Client: The target is PTS sugar transporter subunit IIA from Erysipelotrichales: MFSLFSKETVLYAPVNGKIIRIEDVPDQVFASKMMGEGVGFVNDGNEIYAPCDAKVIMVPSSKHAIGLKTKKGIELLIHIGLDTVNLNGEGFQVHVKENDSVKRGQLLISYDKHLMEKKKINLITPLVITNSSEYIIEKLVEESQIGINDKVLIVK

The starting nanobody, numbered sequentially, is: DVQLVESGGGLVQAGGSLGLSCAASGTEFRFNVMGWYRQAPGKQREMVATSNNKGKTNYADSAKGRFTISRDNAKNTVYLQMNSLKPEDTAVYYCNYTDAYPWVLFRRYWGQGTQVTVSS

Modelled complex:
Amino acid sequence: MFSLFSKETVLYAPVNGKIIRIEDVPDQVFASKMMGEGVGFVNDGNEIYAPCDAKVIMVPSSKHAIGLKTKKGIELLIHIGLDTVNLNGEGFQVHVKENDSVKRGQLLISYDKHLMEKKKINLITPLVITNSSEYIIEKLVEESQIGINDKVLIVK
Amino acid sequence: DVQLVESGGGLVQAGGSLGLSCAASGTEFRFNVMGWYRQAPGKQREMVATSNNKGKTNYADSAKGRFTISRDNAKNTVYLQMNSLKPEDTAVYYCNYTDAYPWVLFRRYWGQGTQVTVSS
């Protein structure tokens, strides 16, 4: 059955760890919301999970990010760490392909956290809604510990 | 690769105005963030103003109310109108292009810089 309130979509945390405000991500493009409304994450693990049911619309060759689109047209970007395009794919493993349908909680990407830490990579991971100006975004939590079964955003 | 061509720098008296432009070429990406950063001698490069290609803008506190960023998306060009210039605005101004959509690459490209000098 489709949702009784088909106008809203719930986004779950894509990591087990800590949620932070997007403004606190140490990257001006993310922090100033130039990519859209969103939140940041500090991942306690090394795995990125789908925050909702969606279609994979993009995985760059450098494997450091994933673009998702919901049936309602909500466009999501999960960007693993900061400036991680420069790793050129080293240490990332993608478990899905472009055009796959994914379910909330499905593993999307894993990475070699020890390699990233050795290279002193900032692993703060923004989740942004790149077309957020088309929606009302409700942030359900502020700076706190969360897991992949916790709701973090509602998109109306 | 993206190439950035900056123009519009120069010498201006305090209180005056100056316009900068930056055209990007060599890209077919649709979503990007372009903007202006500046670096005075002995200081770190700092953001001045940025704009995405959907009309959102952001300004440093030092620029608010004096500077206006605008874009021509068809020409992939960003402009910075600088009014009420002060000697402390003296710096090399750099165009930045951040390529982020739909490929989510987040590659950053910089222009060669253009000198703005504000005399008192």

Consultant: Every structure and every verdict on binding here is computed, not measured.

Client: The first candidate has N52Q, L105F and F106Y. Binder N52 hydrogen-bonds to target M34's backbone, L105 meets target P60 and H64, and F106 lies against target V29, F30, M35 and H79. Predicted gain, loss or neutral?

Consultant: A large loss. No reliable pose emerges, and the edits can't be judged separately.

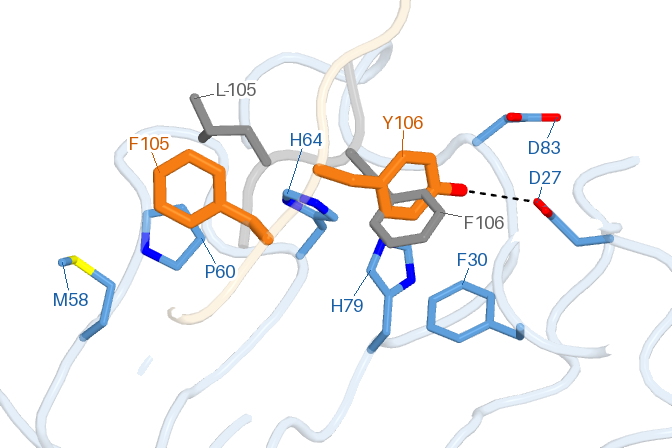
F106Y and L105F near target F30, P60, H64 and H79, with old side chains gray, new ones orange and target residues blue. These views use one predicted model apiece and draw its polar contacts as dashes; the text follows the consensus of the predictions, so the two can differ.

Client: Next come N52W, A100E and V104L. Besides N52's bond, A100 touches target M35, and V104 meets target P60, A65 and L77. Is the prediction better, worse or a tie?

Consultant: Far worse, with no dependable placement. Added bulk, or charge beside a methionine, could be responsible.

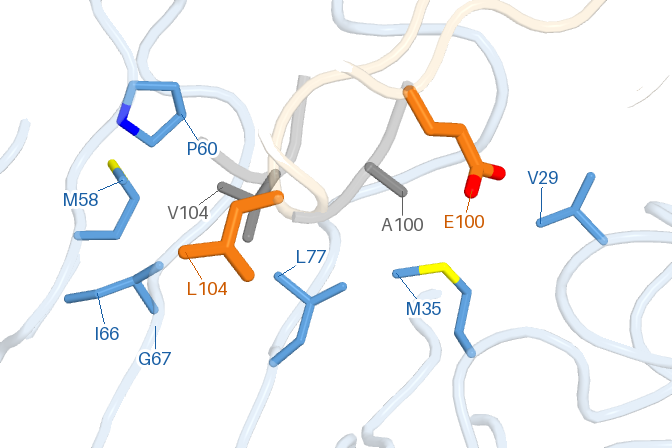
V104L and A100E near target M35, P60 and L77.

Client: Y101 in CDR3 hydrogen-bonds to target E75. Is Y101V predicted to out-bind the incumbent?

Consultant: No, it falls short, and its pose is uncertain. Valine cannot make that bond, which may matter in this design.

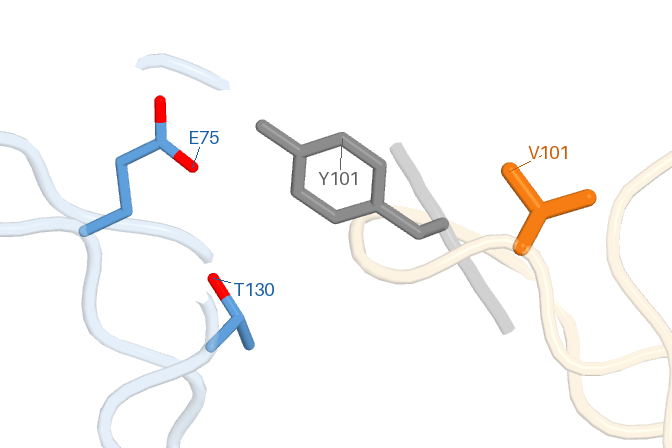
Y101V with target E75 and T130.

Client: Binder M34 has no stable target contact, while W103 rests on target M58. Do M34V and W103G cost any predicted binding?

Consultant: No, they gain, giving a new incumbent. Binder V34 still makes no stable contact, and G103 grazes target M58, P60 and S61. Binder L105 picks up target M58 and L77, K54 bonds to target T130's backbone, and F31 leaves target M35. Removing the bulky ring may let CDR3 settle, though either edit could deserve credit.

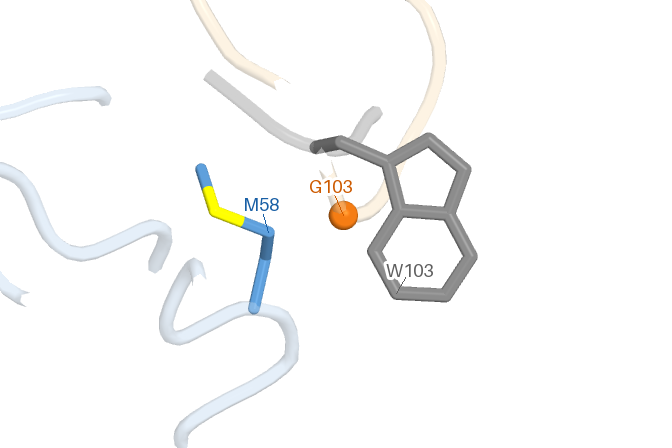
W103G beside target M58.

Client: V33 in CDR1 contacts target V29 and M34. Does V33A retain, exceed or fall short of the incumbent's predicted binding?

Consultant: It falls far short, without a trustworthy pose. Alanine is probably too small to cover this hydrophobic patch.

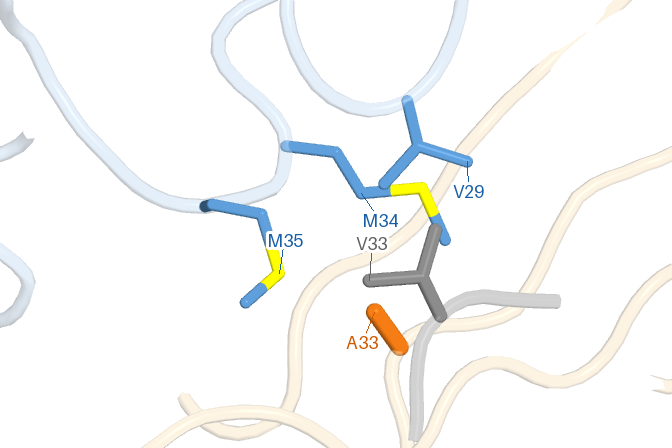
V33A facing target V29, M34 and M35.

Client: T50 in CDR2 touches target M34. Would you label T50M a predicted gain, loss or neutral?

Consultant: A large gain, and it becomes the incumbent. M50 spans target Q28, V29 and M34. Binder N58 gains a hydrogen bond to target S32, while L105 leaves target M58 and L77. The longer, flexible side chain likely fills nonpolar space that threonine cannot reach.

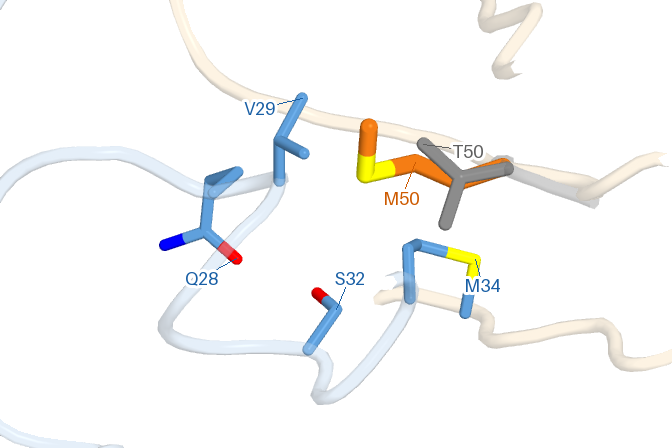
T50M among target Q28, V29, S32 and M34.

Client: R107 lies against target V85. Is R107Q modelled as better, worse or a tie?

Consultant: A tie, so the incumbent stays. Q107 trades that contact for a hydrogen bond to target N86, and binder F106 loses target L77. Arginine's charge seems dispensable here.

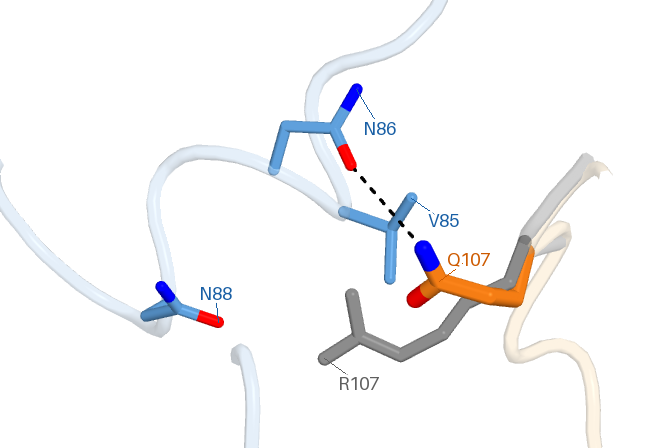
R107Q near target V85, N86 and N88.

Client: N52 holds target M34's backbone, and F106 contacts target F30, M35, L77 and H79. Can N52W with F106V beat the incumbent in prediction?

Consultant: No, it falls far short and finds no convincing pose. Tryptophan may disrupt the backbone bond, or valine may underfill the pocket.

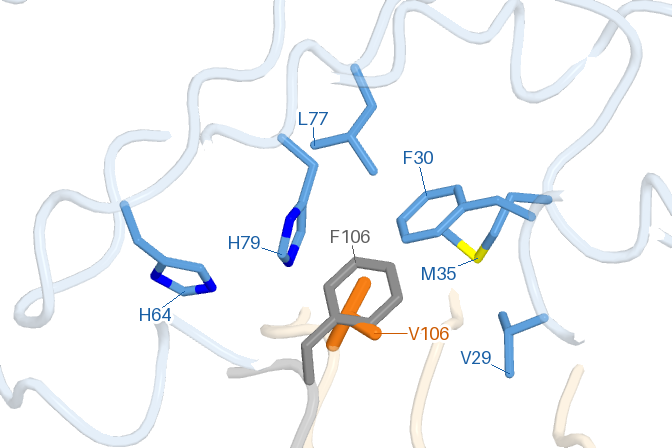
F106V amid target F30, M35, L77 and H79.

Client: Does F106M alone, in that same pocket, cost predicted binding?

Consultant: No, binding holds, though the edit isn't kept. M106 meets target V29, F30 and H79, while binder L105 adds target L77 and H79. Apparently an aromatic ring is optional.

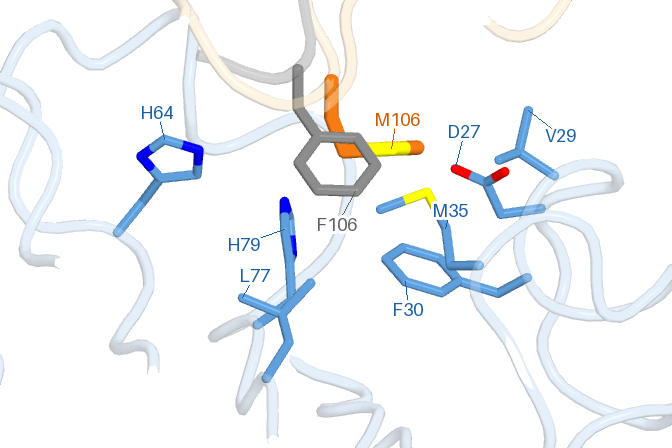
F106M amid target V29, F30, L77 and H79.

Client: And does F106L there retain, exceed or fall short of the incumbent's expected binding?

Consultant: It retains it, without displacing the incumbent. L106 keeps target F30, M35 and H79; binder L105 picks up target L77, and A100 loses target M35. A sizeable hydrophobic side chain seems sufficient.

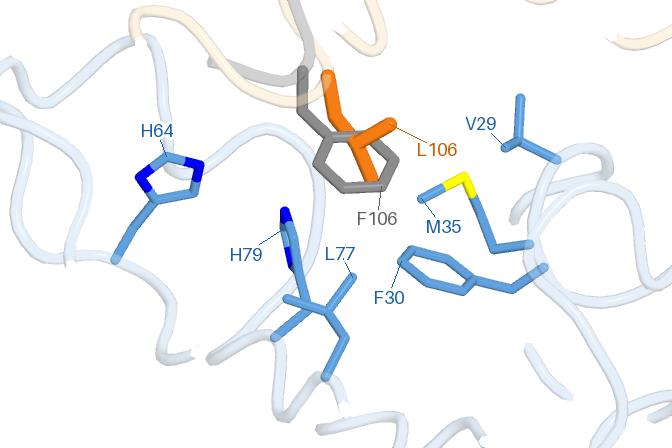
F106L amid target F30, M35 and H79.

Client: Y101 now only brushes target M35. Is Y101P a predicted gain, loss or neutral?

Consultant: Neutral, so tyrosine stays. P101 nestles against target M35 and M58. The bond to target E75 is already absent, which may explain why proline is tolerated here although valine wasn't earlier.

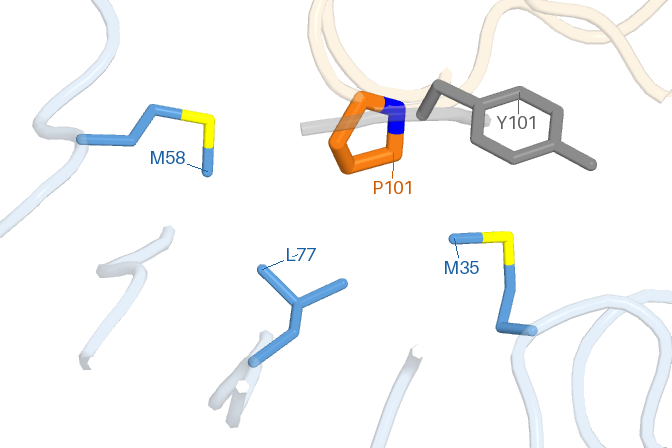
Y101P near target M35, M58 and L77.

Client: V33 touches target V29 and M34, N58 bonds to target S32, and R107 meets target V85. How do you tag the prediction for V33I, N58A and R107Y: better, worse or tie?

Consultant: Better, and all three carry forward. I33 additionally reaches target M35, A58 gives up the bond and skims target S32 and M34, and Y107 keeps target V85. Fuller packing at 33 would fit alanine's poor showing, but no edit is isolated.

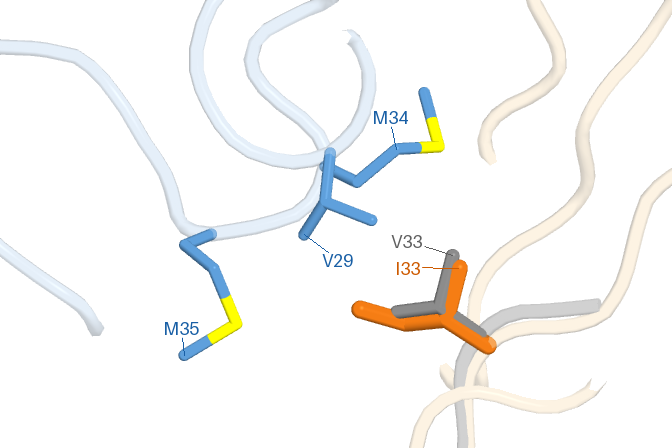
V33I against target V29, M34 and M35.

Client: With N52 bonded to target M34, A58 skimming target S32 and M34, and Y107 on target V85, are N52P, A58L and Y107K predicted to out-bind the incumbent?

Consultant: No, they fall far short. P52 touches target M34 without the bond, L58 leans on target S32 and M34, and K107 keeps target V85 and bonds to N86. Binder L105 regains target L77, but I33, K54 and K56 lose target M35, T130 and K33 respectively. Proline cannot donate a hydrogen bond, which may loosen CDR2.

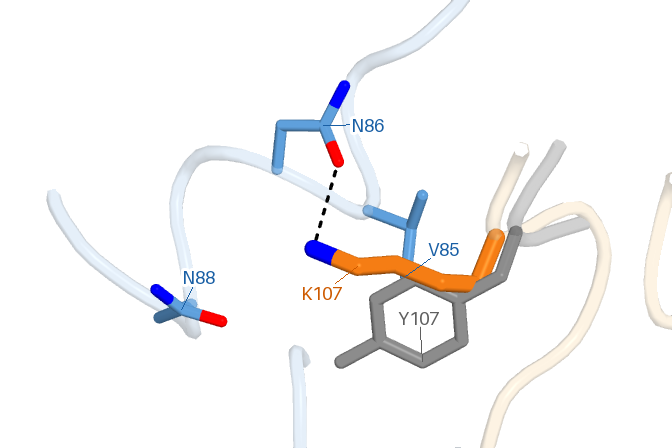
Y107K near target V85, N86 and N88.

Client: N52 and K54 bond to the backbone of target M34 and T130 respectively. Does N52P with K54R cost predicted binding?

Consultant: Yes, a great deal. Both bonds vanish, though P52 still touches target M34. Binder I33 loses target M35, and K56 loses target K33 and M34. Suspicion falls on the recurring proline, which is never tested alone.

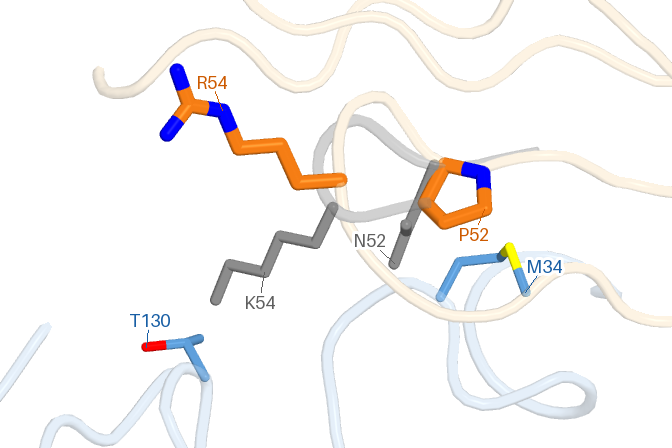
N52P and K54R with target M34 and T130.

Client: S51 grazes target M34, K56 meets target K33 and M34, and F106 fills its pocket around target F30. With S51P, K56F and F106Y, is predicted binding retained, exceeded or reduced?

Consultant: Greatly reduced, with no credible pose. Proline might distort CDR2, or tyrosine's hydroxyl might suit the largely nonpolar pocket poorly.

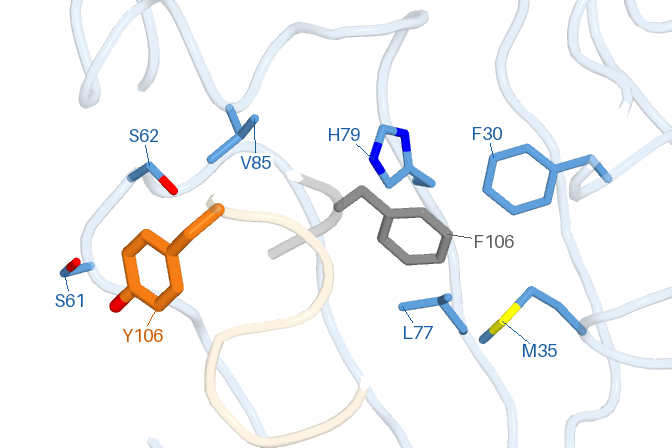
F106Y overlaid on the incumbent's pose, near target F30, M35, L77 and H79.

Client: Which design is best overall?

Consultant: The one with V33I, M34V, T50M, N58A, W103G and R107Y, predicted to bind far better than the start, with a confidently modelled interface: DVQLVESGGGLVQAGGSLGLSCAASGTEFRFNIVGWYRQAPGKQREMVAMSNNKGKTAYADSAKGRFTISRDNAKNTVYLQMNSLKPEDTAVYYCNYTDAYPGVLFYRYWGQGTQVTVSS

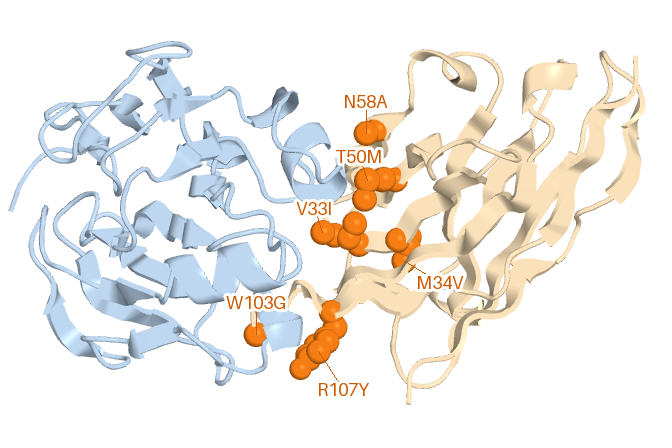
The final complex, with the target pale blue, the binder pale orange and changed side chains as orange spheres.

Client: What does this target want from a binder?

Consultant: The predictions favor hydrophobic cover over target V29, M34 and M35, using valine or isoleucine at binder 33 and methionine at 50. At 106 they favor phenylalanine, methionine or leucine against target F30 and H79. The best model also keeps polar anchors: binder N52, K54 and L105 bond to target M34, T130 and H64, and R108 forms salt bridges with target D27 and D83. Binder 107 tolerates variety, and 103 needs no bulk.

They argue against shrinking binder 33, or putting valine at 101 while it bonds to target E75. Replacing N52, or using tyrosine or valine at 106, also looks risky, though those edits only appear alongside others.